Side-chain swaps in an antibody against a Micrococcales DUF4440 protein

The antibody Fv studied here covered a largely helical surface of a DUF4440 domain-containing protein from Micrococcales. Alanines, leucines and an isoleucine made much of this surface nonpolar, while an aspartate and an arginine supplied charge. All structures and binding effects described here, however plausible, were computed rather than measured.

Target sequence: MTDATAAAIAGELALLDPALRADRDTASRLIDPEFVEVGQGGRLWDHAAILHEFGSASSMPHVMVSEMDARRLADHLVLVTYVSTIENRSVRRSSIWRDSDVGWRVMFHQGTRID

Starting antibody: VH: QVQLPESGPRLVKPSETLSLTCSVSGESIDSFAYYWTWIRQHPGKGLEWIGNIYFYGRKYYSPSLKTRLTISIDTSKNQFYLRLNSATAADTAVYYCARAILAVRTDGKFGLTMDVWGQGTTVTVSS VL: DIVMTQSPLSLPVTPGEPASISCRSSQSLLNSNFYSSRDWYLQKPGQSPQLLIYLISERFSGVPDRFSGSGSGTYFTLKISRVEAEDVGVYYCMQSLQYYFTFGQGTKVEIK

Predicted complex (target, then binder):
């Protein structure tokens, strides 16, 4: 059992919860100030844009997660990869989590549609 | 060292609400890695899971109890709570709180497991 | 609804001998299922339950290596290679599936 990979997986799973996403103060505890996302359609998102999008979204979708894996790239870096499925649409996802003086936070996320 | 003492009235009258507090010491309750859990054990019987709560308030309840059950959390007091409405003699049990952690194996398997348990408190529901 | 069935429910043992407890889940876990664990807990007389084995086969910190877990599909097993007097108590299997937990009925282990 490793604290780093468990922290990254727990954070990733927490951010998949719409109720947590809508709570800006809580969500921002998990998102690195240097955060960048490449969306599944190719759009770039930064820290401010993703928090704004989380706060404006109203959602009921159940997200299924499969094939989740986490591995330590360095003492302060964890790579998380998984597949998310909403209804019948799947996306392969990768995230890089970085440890900081305030805890583990996601600094990079990318989704790729599975056609 | 993390400790999870349970507290509350030890005698509850039928039809009243059973209310318990778990006080978490040795760490902060507002961790993304932890779920806070209630379990009970009827006299001479096995363990029964009651429910979980995550620190921002998301809850998961045993289907058999969910219509009477409320679990809540107060991060400023580092406590979480159990309320079971309309108590009957069948609710007489030892009640435990526990910490559930996300455990991860080196081959990538992961799941929730209860690594720290309280000492338990006996609640009797009787006239 | 998940049901966890333990066998045996009562296990008298002689110190120094091996012991084995099995547990069957009414629902198989998927190989890529996350939020799932299959655990073993021991409740010694007069004590709270304590974690022994998690994620099928991982020994919790401080648990002696005479305890081991294994399993696949709907079955998983706790083995004690050489029972000691301090191992008496009630053993519970548990399955966590996502955020929902289900315990087995318990197996009472006692010295015969």
């Amino acid at each position: 059992m490793t604290d780093a990979t468990a922290a990254a997986i727990a954070g990733e799973l927490a951010l998949l919860d719409p109720a947590l996403r809508a709570d800006r103060d809580t969500a921002s505890r998990l998102i690195d100030p240097e955060f960048v996302e490449v969306g599944q359609g190719g759009r770039l998102w930064d820290h401010a844009a993703i928090l704004h999008e989380f706060g404006s979204a109203s959602s009921m979708p159940h997200v299924m997660v499969s094939e989740m894996d986490a591995r330590r790239l360095a003492d302060h870096l964890v790579l998380v990869t998984y597949v998310s499925t909403i209804e019948n649409r799947s996306v392969r996802r990768s995230s890089i989590w970085r440890d900081s003086d305030v805890g583990w936070r996601v600094m990079f996320h990318q989704g790729t549609r599975i056609d | 060292q993390v400790q999870l003492p349970e507290s509350g009235p030890r005698l509850v009258k039928p039809s009243e609400t059973l209310s318990l507090t778990c006080s978490v010491s040795g760490e902060s309750i507002d961790s993304f890695a932890y779920y806070w859990t209630w379990i009970r054990q009827h006299p001479g019987k096995g363990l029964e899971w009651i429910g979980n709560i995550y620190f921002y308030g998301r809850k998961y309840y045993s289907p058999s109890l969910k219509t009477r059950l409320t679990i809540s959390i107060d991060t400023s007091k580092n406590q979480f709570y159990l309320r079971l409405n309309s108590a009957t003699a069948a609710d007489t049990a030892v009640y435990y709180c526990a910490r559930a952690i996300l455990a991860v194996r080196t081959d990538g398997k992961f799941g929730l497991t209860m690594d720290v348990w309280g000492q338990g408190t006996t609640v009797t529901v009787s006239s | 609804d998940i049901v966890m069935t333990q066998s045996p429910l009562s296990l008298p043992v002689t110190p120094g001998e091996p012991a084995s407890i099995s547990c069957r889940s009414s629902q198989s876990l998927l190989n890529s299922n996350f939020y799932s664990s299959r655990d073993w807990y021991l409740q010694k007389p007069g004590q709270s339950p304590q974690l022994l084995i998690y994620l099928i086969s991982e020994r919790f910190s401080g648990v002696p290596d005479r305890f081991s877990g294994s399993g696949s599909g709907t079955y998983f097993t706790l083995k004690i290679s050489r029972v000691e007097a301090e191992d008496v108590g009630v053993y519970y299997c548990m399955q966590s599936l996502q955020y929902y937990f289900t315990f087995g009925q318990g197996t009472k282990v006692e010295i015969k």

Antibody residues carry the prefix H: (heavy chain) or L: (light chain), and target residues have none. Numbering is sequential along each chain and follows no antibody scheme.

In the starting model, H:D30 formed a salt bridge with R29, and H:R58 formed one with D17. H:F32 and H:F55 lay against T26 and R29, CDR-H3 covered the area around I9, and CDR-L1 reached L13 and V65.

Variant 1. With H:Y56K and H:L102E, predicted affinity fell sharply from that of the starting design. In CDR-H2, H:Y56 had hydrogen-bonded to D17 and rested on L20, while H:L102 in CDR-H3 had covered I9 and A10. The variant could not be placed reliably on the target. Burying charges against nonpolar residues is costly, which may explain the result, though neither swap was tested alone.

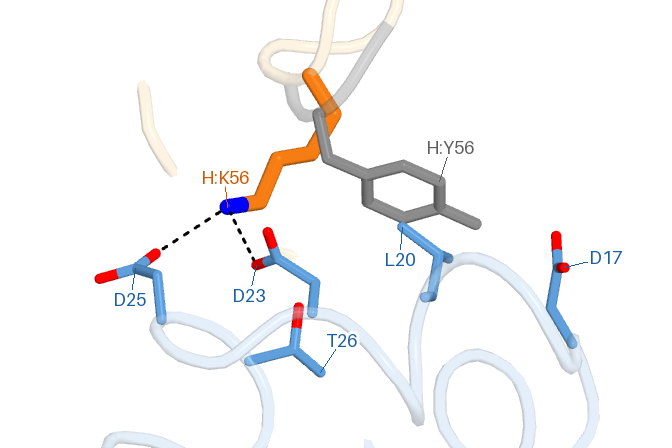
H:Y56K near D17, L20 and T26, with the old side chain in gray, the new one in orange and target residues in blue. Here and below, any dashes link polar atoms that lie close in one sampled model; the text counts only contacts that most of the models share.

Variant 2. Together, H:A33V and H:F110Y were predicted to strengthen binding greatly. In CDR-H1, alanine had made no lasting contact, whereas the larger valine reached T2 and A7. In CDR-H3, tyrosine kept phenylalanine's contacts with I9 and M68. The antibody also shifted: H:F32 left T26 and R29 for A10, G11 and W104, and H:F55 lost R29. The benefit may have come from this reseating as much as from either side chain. Both swaps were carried forward.

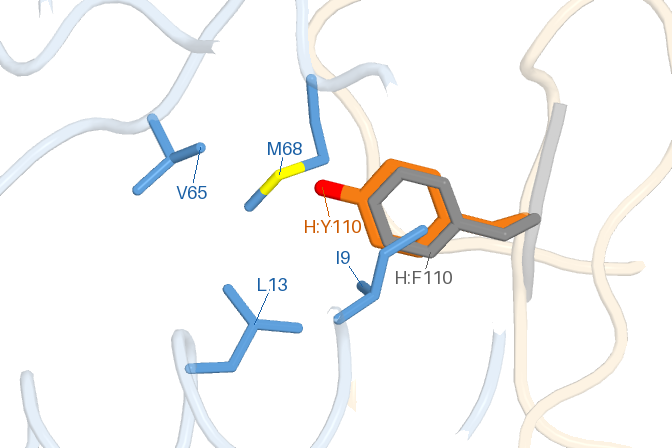
H:F110Y beside I9, L13, V65 and M68.

Variant 3. H:F32Y and H:Y34N, both in CDR-H1, were expected to hurt badly compared with the best design so far. H:F32 had sat among A7, A10, G11, L30 and W104, while H:Y34 had only grazed T2. An added hydroxyl may suit that nonpolar pocket poorly, but no dependable model of the complex emerged to show it. Neither swap was kept.

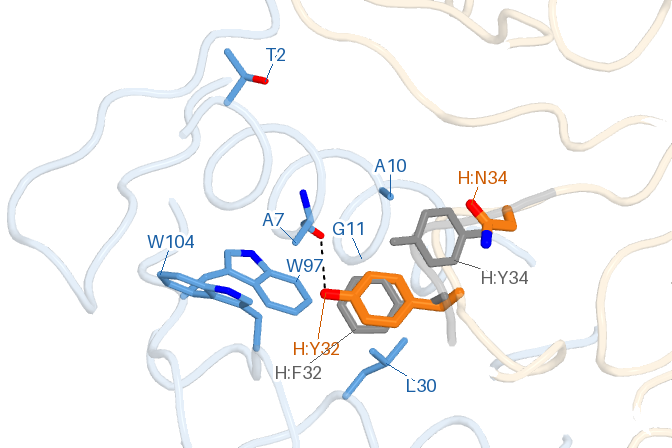
H:F32Y and H:Y34N with T2, A7, A10, L30 and W104.

Variant 4. The CDR-H2 swaps H:F55D and H:Y56M were predicted to impair binding severely and were dropped. Both original rings had touched T26, and H:Y56 had also met L20 and hydrogen-bonded to D17. The new contacts were uncertain, but removing two neighboring rings while adding a negative charge probably cost too much packing.

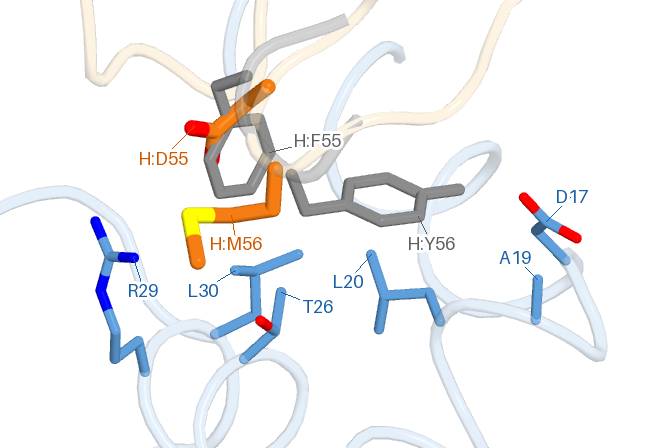
H:F55D and H:Y56M, overlaid on the earlier design's pose, near D17, L20, T26 and R29.

Variant 5. H:L102V raised predicted affinity. This CDR-H3 leucine had been touching A6 and I9, and the shorter valine touched only A6. Meanwhile, L:F34 regained the contacts with L13 and V65 that it had at the start. A smaller nonpolar side chain may have let the neighboring loops settle closer to the target. This became the best design so far.

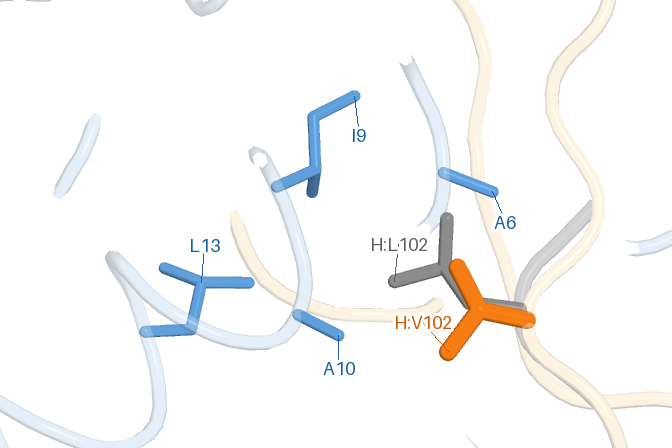
H:L102V beside A6, I9, A10 and L13.

Variant 6. L:N31W left predicted affinity about the same. Neither asparagine nor tryptophan at this CDR-L1 position held a contact with the target, so the large ring apparently had nothing to bury against. Elsewhere, H:Y110 lost touch with L13 at no evident cost. The swap was not retained.

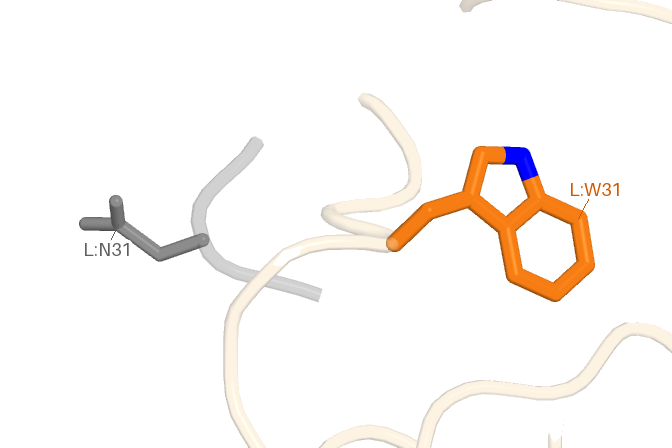
L:N31W, with the earlier antibody overlaid on the new pose and no target residue near enough to draw.

Variant 7. Combining H:Y34H with H:R58F was predicted to weaken binding greatly. Histidine lost tyrosine's faint contact with T2. In CDR-H2, phenylalanine lay against A19 but could not replace arginine's salt bridge to D17. H:F32 also slid away from A10, G11 and W104, back to T26 and R29. The missing charge pair and the displaced ring are both plausible causes, and both swaps were discarded.

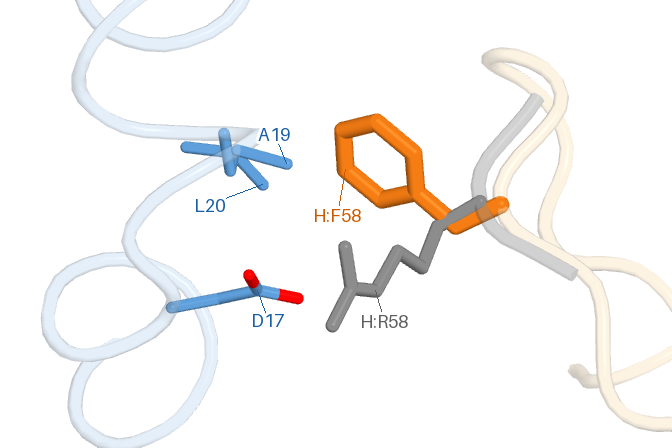
H:R58F near D17, A19 and L20.

Variant 8. After the single swap H:Y110M, predicted affinity fell steeply. Methionine still reached I9 and M68 but missed L13. That contact had also vanished harmlessly in variant 6, so the likelier cause was the exchange of a broad, rigid ring for a flexible chain. Tyrosine stayed.

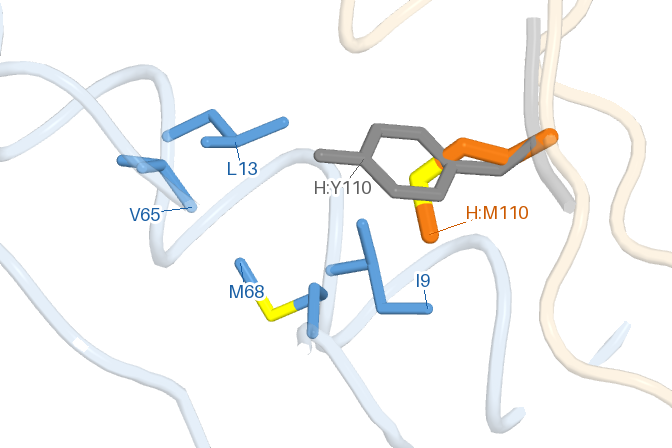
H:Y110M with I9, L13, V65 and M68.

Variant 9. H:F32Y and H:V104N were expected to hurt binding severely. Tyrosine kept A10, G11 and L30 and hydrogen-bonded to the backbone of W104, but no longer packed against A7 or W104. In CDR-H3, asparagine kept valine's contact with I9 and lost A6, while H:V102 gained I9. One hydrogen bond apparently could not repay the placement of two polar groups on nonpolar surface. The pair was set aside.

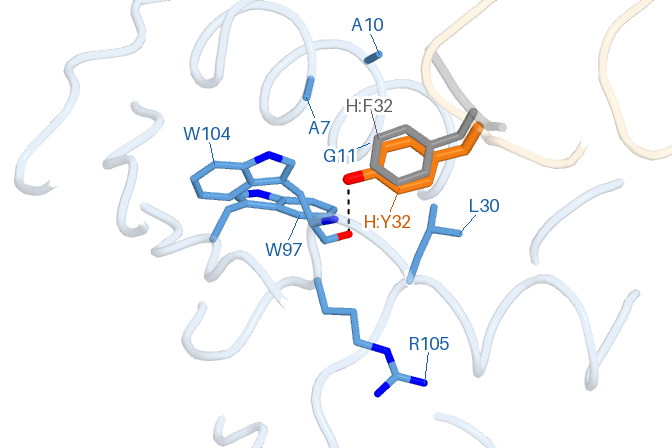
H:F32Y among A7, A10, G11, L30 and W104.

Variant 10. Pairing H:F32S with the framework swap L:Y54V sent predicted affinity far down, and neither was kept. L:Y54 had merely brushed M1, whereas H:F32 had filled the pocket beside W104. Serine is too small to fill that space, making it the likelier cause, although the variant's position on the target remained unresolved.

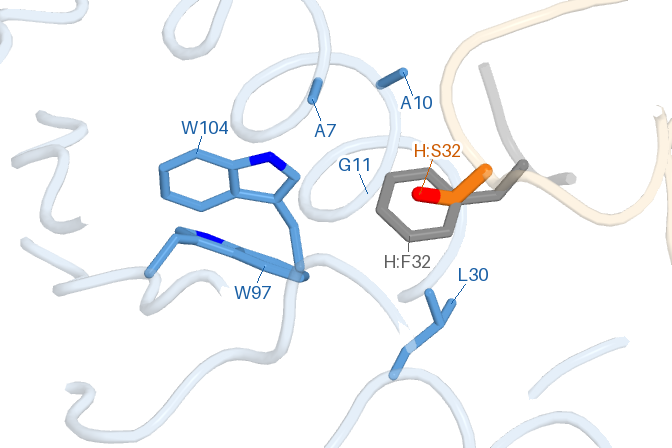
H:F32S among A7, A10, L30, W97 and W104.

Variant 11. H:Y110Q was predicted to impair binding and was not adopted. Glutamine held on to I9 but gave up L13 and M68, consistent with this patch preferring an aromatic ring. The contacts did not explain why the penalty was milder than with methionine.

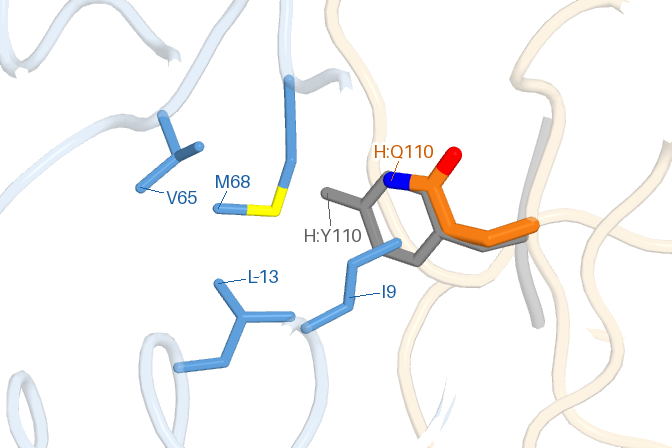
H:Y110Q near I9, L13, V65 and M68.

Variant 12. H:Y56W and H:G108S were predicted to improve binding. Tryptophan gave up tyrosine's hydrogen bond to D17, kept L20 and T26, and extended to A19. In CDR-H3, glycine had scarcely reached M68, whereas serine hydrogen-bonded to D69. The wider ring, the new polar contact or both could have helped. This variant became the best design so far.

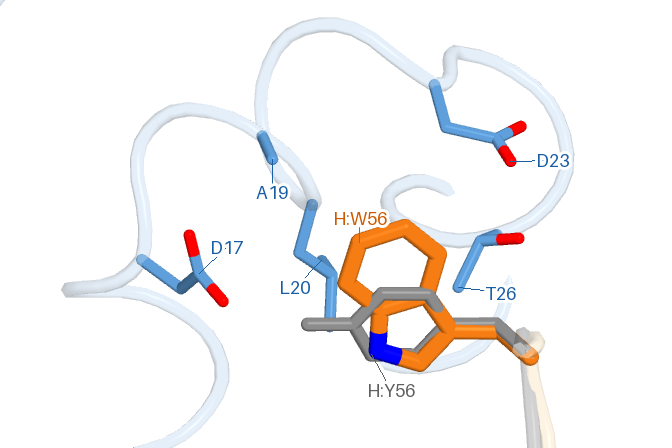
H:Y56W beside D17, A19, L20 and T26.

Variant 13. With H:V104T and L:N33S, predicted affinity fell sharply. Threonine kept I9 and hydrogen-bonded to T5 but lost A6, while H:V102 picked up I9. In CDR-L1, serine stayed against M64 but lacked asparagine's hydrogen bonds to the backbone of V63 and V65. Either loss could have mattered, and both swaps were rejected.

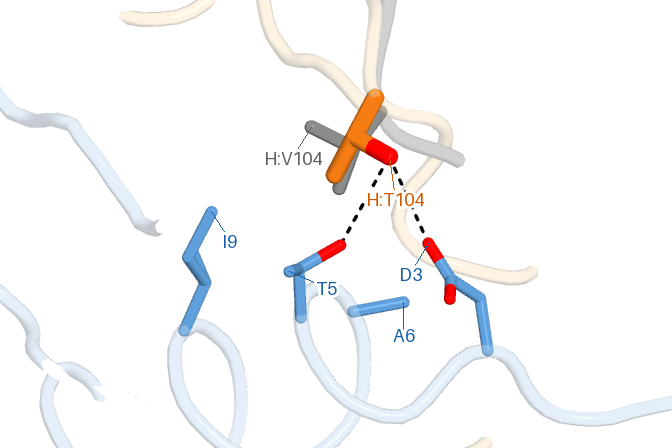
H:V104T near T5, A6 and I9.

Variant 14. L:N33S with L:I56V was expected to make little difference. This time serine touched M64 and kept the backbone bond to V65, losing the one to V63. Neither side chain at the CDR-L2 position engaged the target, and H:S108 added packing against D69. Tolerance of L:N33S here suggests that H:V104T drove the fall in variant 13, though serine's contacts differed between the two. Neither swap was carried forward.

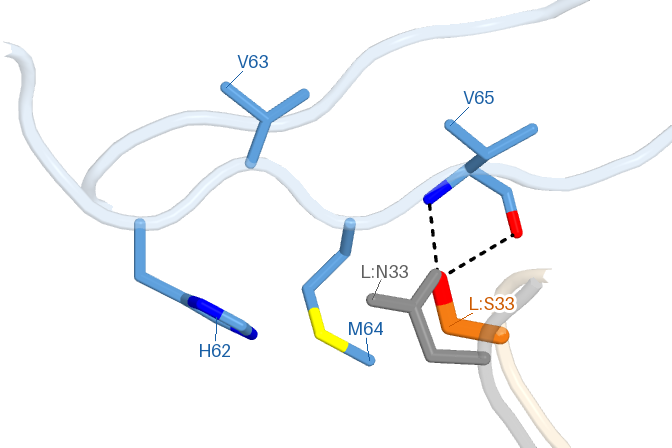
L:N33S alongside H62, V63, M64 and V65.

The best design overall was variant 12, which carried H:A33V, H:Y56W, H:L102V, H:G108S and H:F110Y. Its interface was modelled with confidence, and its predicted affinity was far above that of the starting antibody.

Final antibody: VH: QVQLPESGPRLVKPSETLSLTCSVSGESIDSFVYYWTWIRQHPGKGLEWIGNIYFWGRKYYSPSLKTRLTISIDTSKNQFYLRLNSATAADTAVYYCARAIVAVRTDSKYGLTMDVWGQGTTVTVSS VL: DIVMTQSPLSLPVTPGEPASISCRSSQSLLNSNFYSSRDWYLQKPGQSPQLLIYLISERFSGVPDRFSGSGSGTYFTLKISRVEAEDVGVYYCMQSLQYYFTFGQGTKVEIK

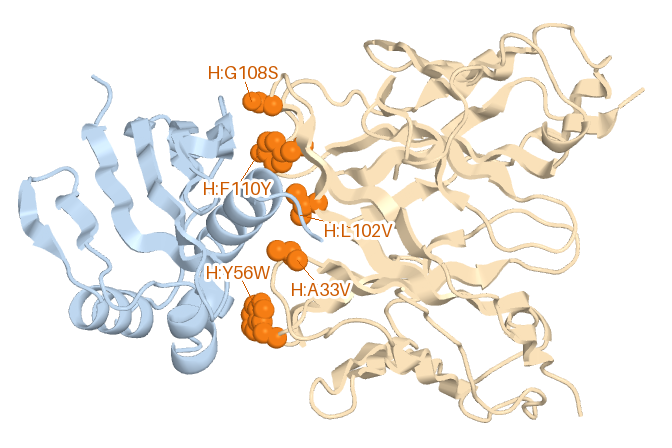
The whole final complex, with the target in pale blue, the antibody in pale orange and side chains that differ from the start as orange spheres.

Against this target, the predictions favored close nonpolar packing along the helix running through A6, I9, A10 and L13. That meant phenylalanine at H:32 in the pocket beside W104, compact valines at H:33, H:102 and H:104, and an aromatic ring at H:110 over I9 and M68, with L:F34 and L:Y35 covering L13. Around L20 and T26, they favored large rings at H:55 and H:56.

The favored polar residues had definite partners: H:D30 with R29, H:R58 with D17, H:Y34 with T2, H:S108 with D69, and asparagine or perhaps serine at L:33 with the backbone of V65. The clearest swap to avoid was removal of the ring at H:110. Paired swaps also argued against polar groups at H:32 or H:104, charges at H:55, H:56 or H:102, and loss of the salt bridge to D17.